Researcher: The difficulty with this site is its mixed chemistry. Greasy side chains lie among acids, bases and polar groups, so a binder has to bury hydrophobic surface without stranding charge. The target is a nuclear transport factor 2 family protein from Actinomycetes, and the binder is a nanobody. Both are numbered sequentially along the chain, not by an antibody scheme.

Target sequence: MSDNVVSRFFELGAKEDLDGAWECFADDGVWILPEGDGPGTTLNKQEIREHIEKMNELSHQITAQGLEGVFEKPVFLTGGEQAVVEWSLRKIGGDVIERGIDLFTLRDGKILVKDVFRKA

Starting nanobody: QVQLVETGGGLVQPGGSLKLSCAASGSSVILYVTGWYRQAPGKQRELVATMFLNGDTKSEDSVKGRFTISRDNAKNTVYLQMNSLKPEDTAVYYCNALRYGSDFLEYWGQGTQVTVSS

Modelled complex:
């Protein structure tokens, strides 16, 4: 069902296919963290692989604490080269603890930029 | 962004105690999973103790019963109480903070040296 790379990235991550999720990024793709001045701390393709592995490990810790991360279906902007994913961290069956959006910029069916924003 | 500064390290004899402090600034520690790591010369950095978002704590097997992580929210500070210290506990101890979301943000302190020797 994952004809778009954004949905495929999250689906592969959920299946713990970490190499597959990593390969969704273009070779010059970047992951921008929601911190710092300017664009934020920016991870290159090599750094992204380690980051994905750490996120997978942390997701198991989150689940063990009765929490879950929820990622909504992507909403594509005009032109189809950008997508927005709303996300939240919440208690399973309960309150939202954190939320935000990811803004994806795409090129040739790959993620060029994953830009993460956290609601203050 | 959170900044982390460890204090409280030093030289102590076997069987002694130390209490390490990790003072956080720029953000509240309650938003983070916090932890203590240590690194002995020539060894990999290893997790020692964790405080989770819900306030639960865990001390790793190598220090279980001897080391306890705690937090003072009013002082925005995380602690590591270290009892019954042994020479093999000699290491640089680092404070770590993680904030979860669709990503994670990870911060480290500069470390504080603990030396256990006669």
């Amino acid at each position: 069902m994952s004809d778009n790379v954004v949905s495929r990235f999250f689906e592969l991550g959920a299946k713990e296919d970490l190499d597959g999720a990593w390969e969704c990024f273009a070779d010059d793709g970047v992951w921008i963290l929601p911190e710092g001045d300017g664009p934020g701390t920016t991870l290159n393709k090599q750094e992204i692989r380690e980051h994905i592995e750490k996120m997978n490990e942390l997701s198991h810790q989150i689940t063990a604490q009765g929490l879950e991360g929820v990622f909504e279906k992507p909403v594509f902007l005009t032109g189809g080269e950008q997508a927005v994913v709303e996300w939240s961290l919440r208690k399973i069956g309960g309150d939202v603890i954190e939320r935000g959006i990811d803004l994806f910029t795409l090129r040739d069916g790959k993620i060029l930029v994953k830009d993460v924003f956290r609601k203050a | 962004q959170v900044q982390l500064v460890e204090t409280g390290g030093g030289l102590v004899q076997p069987g002694g105690s130390l209490k390490l402090s990790c003072a956080a600034s720029g953000s509240s520690v309650i938003l983070y999973v916090t932890g203590w790591y240590r690194q002995a010369p020539g060894k990999q950095r290893e997790l020692v103790a964790t405080m989770f978002l819900n306030g639960d704590t865990k001390s790793e097997d190598s220090v279980k019963g001897r080391f306890t992580i705690s937090r003072d929210n009013a002082k925005n500070t995380v602690y590591l109480q270290m009892n019954s210290l042994k020479p093999e506990d000699t290491a640089v101890y680092y404070c770590n903070a993680l904030r979860y979301g669709s990503d994670f943000l990870e911060y480290w302190g500069q470390g504080t040296q603990v030396t256990v020797s006669s």

Modeller: Everything here is computed, not measured: the structures are models of target and binder together, and the binding outcomes are predictions drawn from them. In the starting model, CDR3 does most of the work. The binder's F104 packs on the target's H51, K54, M55 and L58, its D103 hydrogen-bonds to W31 and H51, and its R99 forms a salt bridge with E98. From CDR2, F52 and L53 reach the target's Q65 and L67.

Researcher: Take L53T + S102L first, one substitution in CDR2 and one in CDR3. What happens?

Modeller: Computed binding goes down sharply, so the start remains the incumbent. L53 packs on the target's L67, while S102 sits against F71 and W87 and hydrogen-bonds to W87 and D102. The mutant has no reliable modelled placement. Perhaps leucine at 102 fails because it cannot replace serine's hydrogen bonds, but the two changes are not separated.

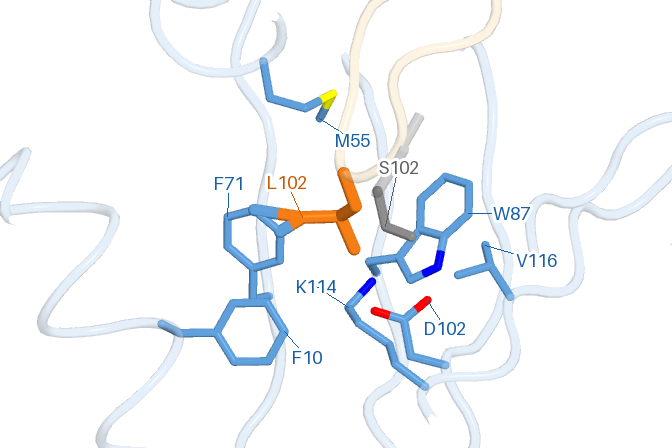
S102L, with the old side chain in gray, the new one in orange and target residues including F71, W87, D102 and K114 in blue. Dashes in these pictures mark polar contacts in a single prediction; the text counts only contacts that most of the models share.

Researcher: And L53Y + G101W, which puts an aromatic ring in each of the same two loops?

Modeller: Predicted affinity is far lower, and the incumbent stands. G101 only grazes the target's W87 and R118, and L53 has the contacts already described. Neither new ring gets a dependable position. Tryptophan's size is a plausible problem where glycine had no side chain at all, though L53Y may share the blame.

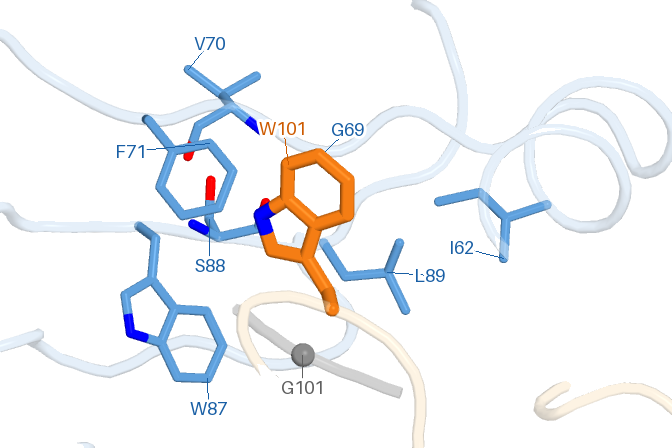
G101W beside the target's I62, F71, W87 and L89.

Researcher: S102F + Y107H stays within CDR3. Does an aromatic at 102 suit the target's F71 and W87?

Modeller: Not according to the model: predicted binding is greatly reduced, and the start is kept. Phenylalanine might seem a match for those rings, but it cannot make serine's hydrogen bonds to W87 and D102, which may matter more. Y107 has only a marginal contact with the target's E35, so its part is unclear. The mutant's pose is not trustworthy.

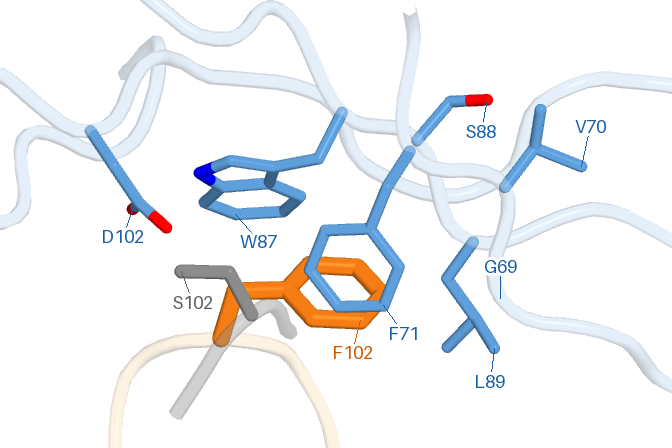
S102F beside the target's F71, W87, L89 and D102.

Researcher: Next is L31Y + V33L + F52A: two substitutions in CDR1, and a large ring cut down to a methyl in CDR2.

Modeller: The predicted effect is positive, and this mutant becomes the incumbent. Residues 31 and 33 had no steady target contact; now Y31 lightly touches I97 and E98, and L33 lightly touches I62 and Q65. A52 still packs on Q65. Elsewhere, the binder's Y100 gains packing on M55, and S102 exchanges its hydrogen bond to W87 for one to K114. The smaller residue at 52 may let the loops settle closer, but the three changes can't be ranked.

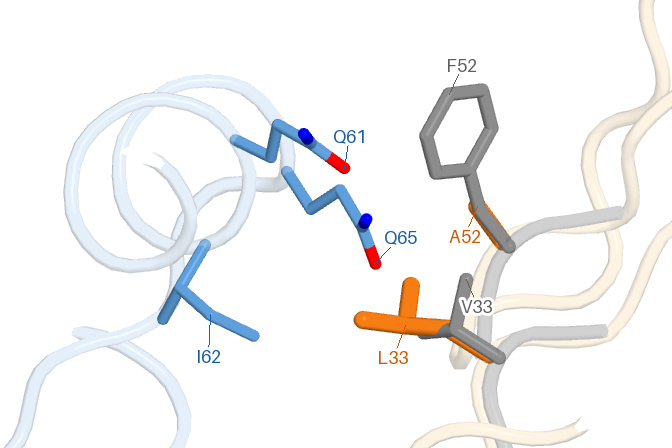
F52A and V33L beside the target's Q61, I62 and Q65.

Researcher: On that background, L98R + F104Y makes both ends of CDR3's contact stretch more polar.

Modeller: Computed binding goes up again, and the pair is carried forward. R98 keeps L98's packing on the target's L58 and adds a hydrogen bond to Q61. Y104 keeps all of F104's packing, and its backbone now hydrogen-bonds to H51. Nearby, the binder's E106 gains a salt bridge with K54, while D103 gives up its packing on W31 and L33. A likely reason is that polar reach is added without losing hydrophobic contact.

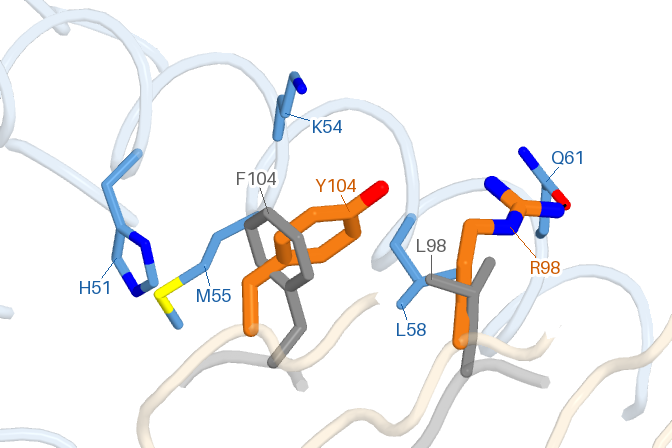
F104Y and L98R beside the target's H51, K54, M55, L58 and Q61.

Researcher: Y31K + Y104F puts a lysine near the target's acidic E98 and takes the hydroxyl back off 104.

Modeller: It is expected to be a weaker binder, by a plain but not drastic margin, so the incumbent holds. Y31 packs on E98; K31 barely reaches it, despite the opposite charge. F104 retains the packing on H51, K54, M55 and L58 but loses the backbone hydrogen bond to H51. Either change could be responsible.

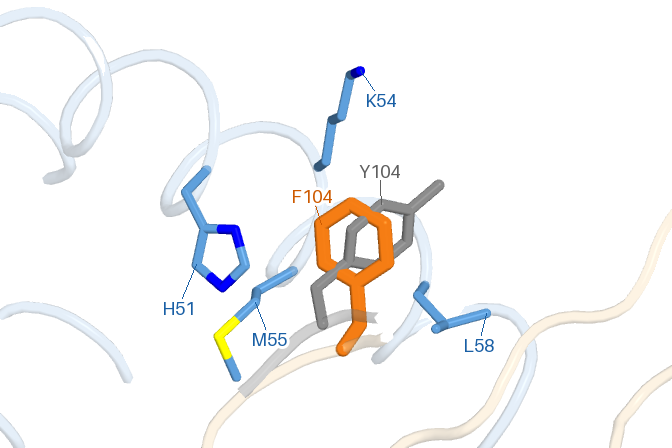
Y104F beside the target's H51, K54, M55 and L58.

Researcher: What of D103F + Y104R, neighbours in CDR3?

Modeller: Predicted affinity falls a long way, and neither substitution is kept. In the incumbent, D103 forms a salt bridge with the target's R118 and packs on P34 and V116. Phenylalanine has no charge to offer R118, and arginine at 104 brings a positive charge towards K54. Both are plausible faults, but the mutant's placement is too uncertain to show which counts.

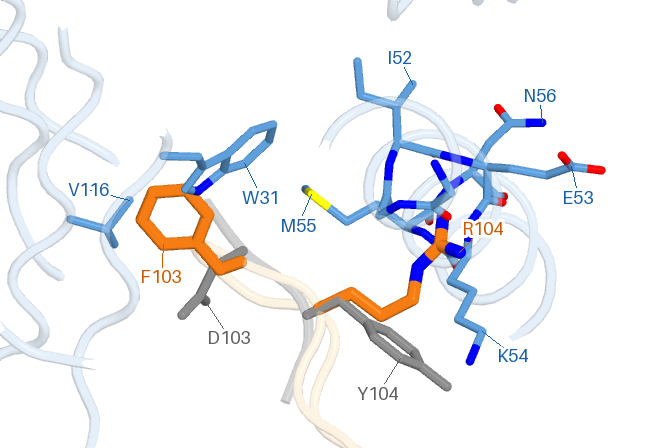
D103F and Y104R laid onto the earlier design's pose, with the target's W31, H51, K54, M55 and V116.

Researcher: G101R + Y104Q + Y107F changes three CDR3 positions at once.

Modeller: The predicted effect is strongly negative, and the incumbent is unchanged. Y107 hydrogen-bonds to the target's E35, which phenylalanine's side chain cannot do. Glutamine lacks the ring that Y104 lays against M55 and L58, and arginine is bulky and charged where glycine sits near R118. With no confident model of the mutant, these remain suspicions.

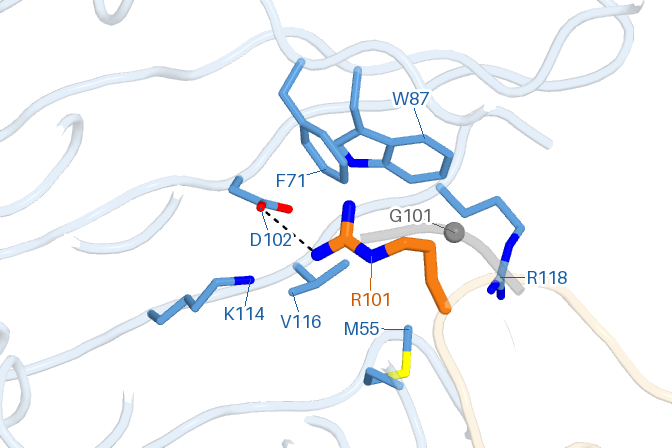
G101R beside the target's F71, W87, D102, K114 and R118.

Researcher: Then N54H in CDR2, with Y100H + Y104F in CDR3?

Modeller: Computed binding drops steeply, and the incumbent stays. This time the pose can be read. H100 keeps its packing on the target's L58 and I62 and its backbone hydrogen bond to R118, but loses M55 and S59. H54 touches Q65 as faintly as N54 did, and F104 keeps every listed contact. R98 loses its bond to Q61. The smaller ring at 100 may contribute, yet these losses look modest beside so large a fall.

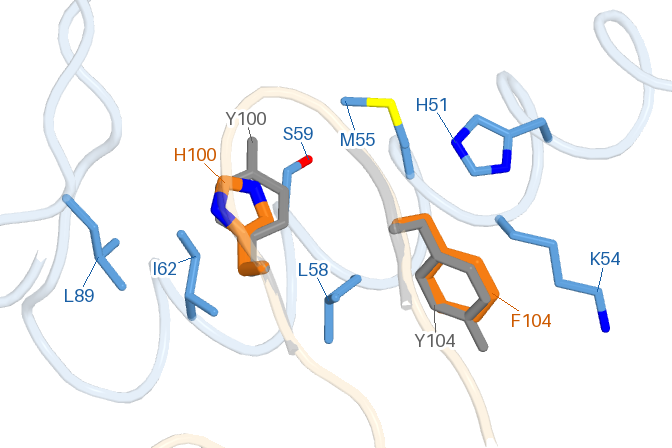
Y100H and Y104F beside the target's H51, M55, L58, S59 and I62.

Researcher: S102D + L105Y keeps 102 small and polar but gives it a charge.

Modeller: Much weaker binding is predicted, so S102 and L105 remain. S102 hydrogen-bonds to the target's D102 and K114. Aspartate might suit K114, but it also faces the like charge of D102, a probable cost. L105 packs on the target's L33 and E35, and whether tyrosine can do so is unresolved, because the model finds no firm arrangement.

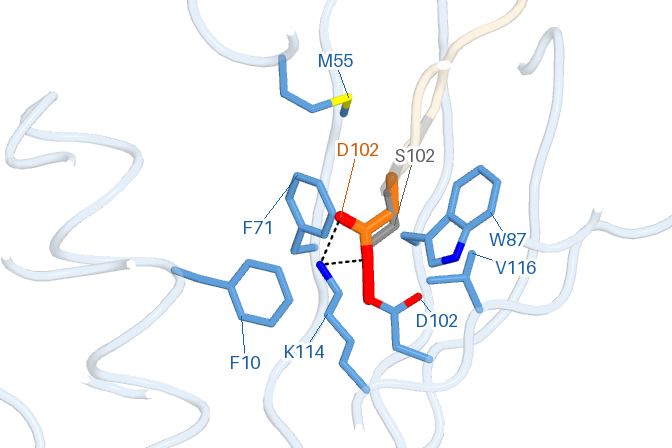
S102D beside the target's F71, W87, D102 and K114.

Researcher: How does L53Q + Y100W + S102I fare, across CDR2 and CDR3?

Modeller: Predicted binding is severely reduced, with nothing carried forward. Isoleucine cannot supply S102's hydrogen bonds, and glutamine is a more polar partner for the target's L67 than leucine is. Y100 packs on M55, L58, S59 and I62, where a larger tryptophan may not fit. The modelled pose is unreliable, so the blame can't be divided.

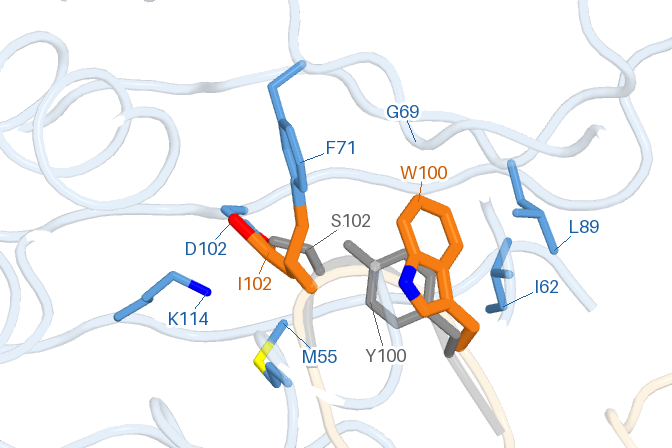
S102I and Y100W beside the target's M55, I62, F71, D102 and K114.

Researcher: D103L + Y104I + L105H rewrites three consecutive CDR3 residues.

Modeller: The mutant is expected to be a far weaker binder, and the incumbent survives. Leucine cannot keep D103's salt bridge with the target's R118. Isoleucine is greasy but not aromatic, so it is a poor stand-in for Y104, and histidine is more polar than the leucine that packs on L33. No trustworthy pose separates the three.

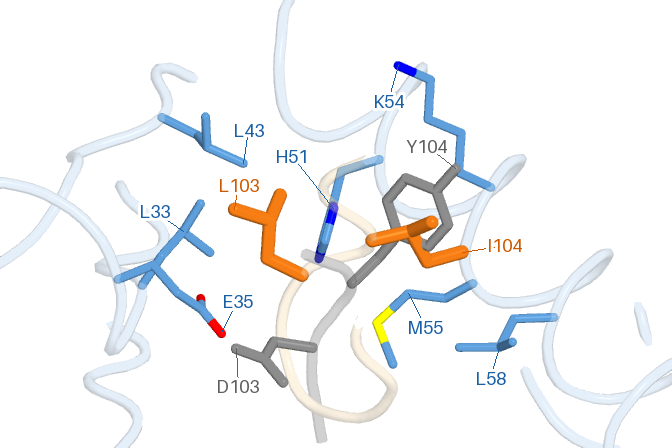
D103L and Y104I beside the target's L33, E35, H51, K54, M55 and L58.

Researcher: R98K + Y100V + Y104F is gentler on paper: charge is kept at 98 and hydrophobicity at 100.

Modeller: Even so, predicted affinity is much lower, and the incumbent is retained. K98 still packs on the target's L58 but loses the hydrogen bond to Q61. V100 touches only I62, giving up M55, L58, S59 and the backbone bond to R118. F104 keeps its packing but not its backbone bond to H51. The small side chain at 100 accounts for the most lost contact, though not provably for the whole drop.

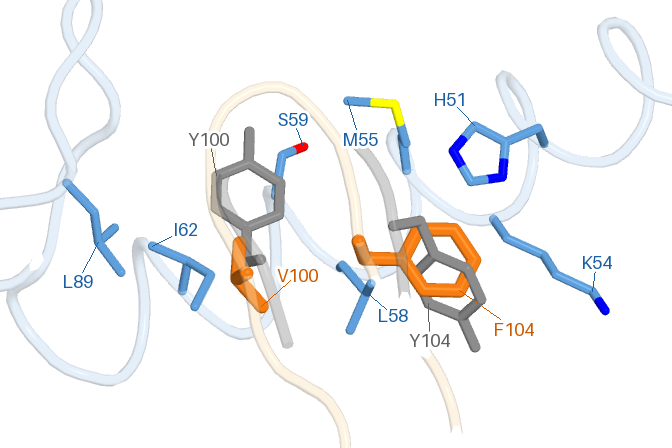
Y104F and Y100V beside the target's H51, K54, M55, L58 and I62.

Researcher: And Y31R + Y104N + E106Q, in CDR1 and CDR3?

Modeller: Computed binding goes down heavily, so all three are dropped. Glutamine is neutral and cannot maintain E106's salt bridge with the target's K54, while asparagine has no ring to replace Y104's. Arginine at 31 might be drawn to E98, but no dependable pose shows it there.

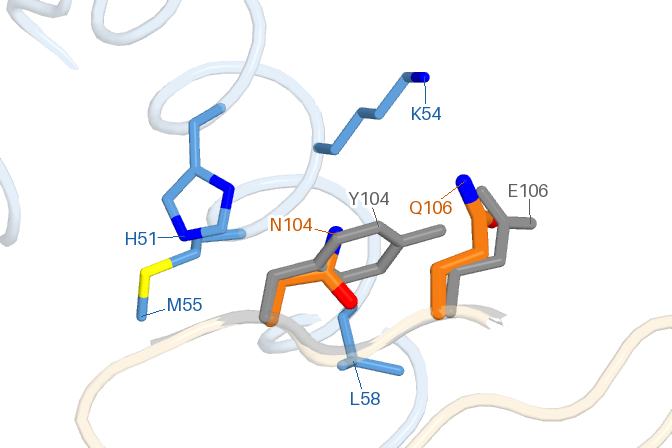
Y104N and E106Q beside the target's H51, K54, M55 and L58.

Researcher: L33V + A52Y + R98L revisits positions already altered, in all three loops.

Modeller: A large negative effect is predicted, and the incumbent's residues stay. V33 loses L33's packing on the target's L58, and L98 barely meets L58 and lacks the bond to Q61. Y52 still packs on Q65, as A52 does. The salt bridge between the binder's E106 and K54 also disappears. Shorter reach at 33 and lost polarity at 98 are reasonable suspects.

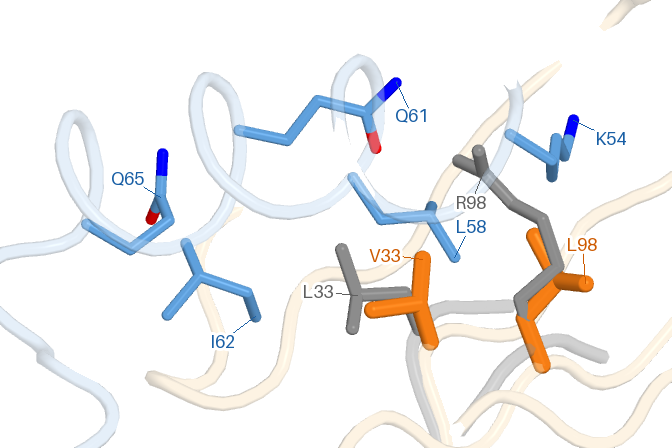
L33V and R98L beside the target's L58, Q61, I62 and Q65.

Researcher: Does D103Q + Y107E work, with one charge removed and another added?

Modeller: Predicted binding is cut drastically; the incumbent keeps both residues. Glutamine stays polar but is neutral, so the salt bridge with the target's R118 cannot form. Glutamate at 107 would put a negative charge near E35, where Y107 makes a hydrogen bond. Both changes look unfavorable, but the uncertain pose prevents a verdict on either.

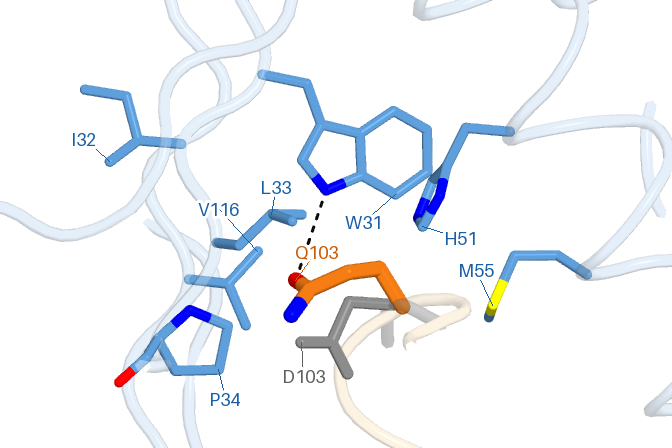
D103Q beside the target's W31, L33, P34, H51 and V116.

Researcher: G101Y + L105W adds two large rings to CDR3.

Modeller: A much weaker binder is expected, and neither ring is adopted. G101 lies lightly against the target's M55, F71, W87 and R118, and L105 packs on L33 and E35. Bulk is the likeliest objection at both places, although the model gives no settled pose to confirm it.

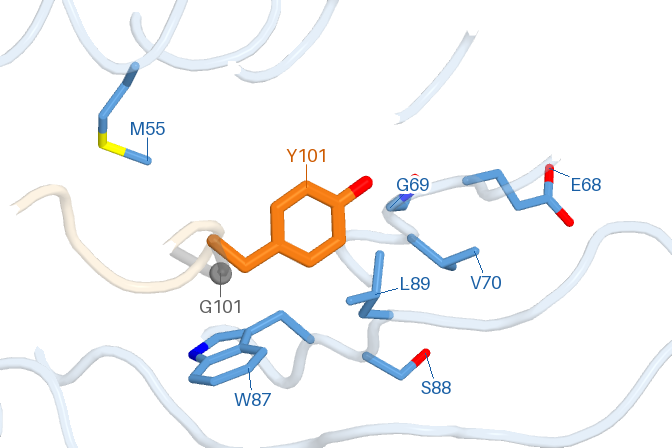
G101Y beside the target's M55, G69, W87 and L89.

Researcher: What about Y100I + G101Q, side by side in CDR3?

Modeller: Predicted affinity sinks far below the incumbent's, which is kept. Isoleucine lacks the aromatic ring that Y100 packs on the target's M55, L58, S59 and I62, and glutamine adds bulk at the glycine. Either may be enough, but no clear placement tells them apart.

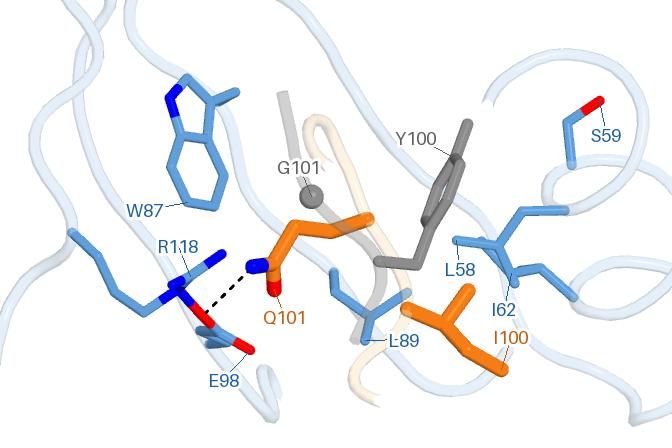
Y100I and G101Q beside the target's L58, I62, W87, L89 and R118.

Researcher: Which design stands as the overall best?

Modeller: The one carrying L31Y + V33L + F52A + L98R + F104Y. It is predicted to bind far better than the start, with moderate confidence in its modelled interface. Whether it binds in reality is unknown.

Final nanobody: QVQLVETGGGLVQPGGSLKLSCAASGSSVIYYLTGWYRQAPGKQRELVATMALNGDTKSEDSVKGRFTISRDNAKNTVYLQMNSLKPEDTAVYYCNARRYGSDYLEYWGQGTQVTVSS

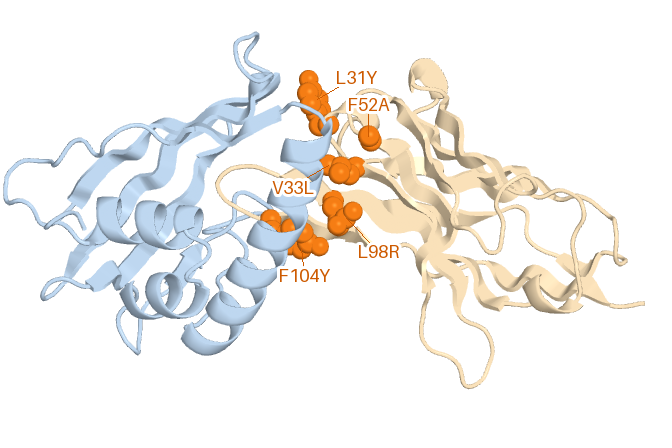
The whole final complex, with the target in pale blue, the binder in pale orange and the side chains that differ from the start as orange spheres.

Researcher: So what does this target want from a binder?

Modeller: The predictions favor a CDR3 that mixes aromatic, polar and charged side chains in a set order. Every mutant combines substitutions, so each lesson is a tendency, not an isolated effect.

Aromatic tyrosines suit 100 and 104, against the target's helix residues M55 and L58. No replacement at 100 helps, whether smaller, larger or non-aromatic. At 104, phenylalanine keeps the packing, yet every return to it comes in a weaker mutant; the contacts don't fully explain why.

Position 102 wants a small, neutral, polar serine near the target's D102 and K114; greasy or acidic substitutes all sit in failing mutants. Acids suit 103 and 106, facing R118 and K54. R98 appears to earn its place by packing on L58 while bonding to Q61, which neither lysine nor leucine manages. R99 pairs with E98 throughout, but is never varied.

Glycine is favored at 101, where every larger side chain coincides with a steep predicted loss. Leucine is the safer choice at 105, and tyrosine at 107, near E35. Outside CDR3, the predictions favor leucine at 33 and 53, alanine at 52 and tyrosine at 31, where swapping in a positive charge brings no gain.

What to avoid, then, is bulk at 101, lost polarity at 102, lost charge at 103 and 106, and like charges brought together, such as a base at 104 near K54 or an acid at 107 near E35.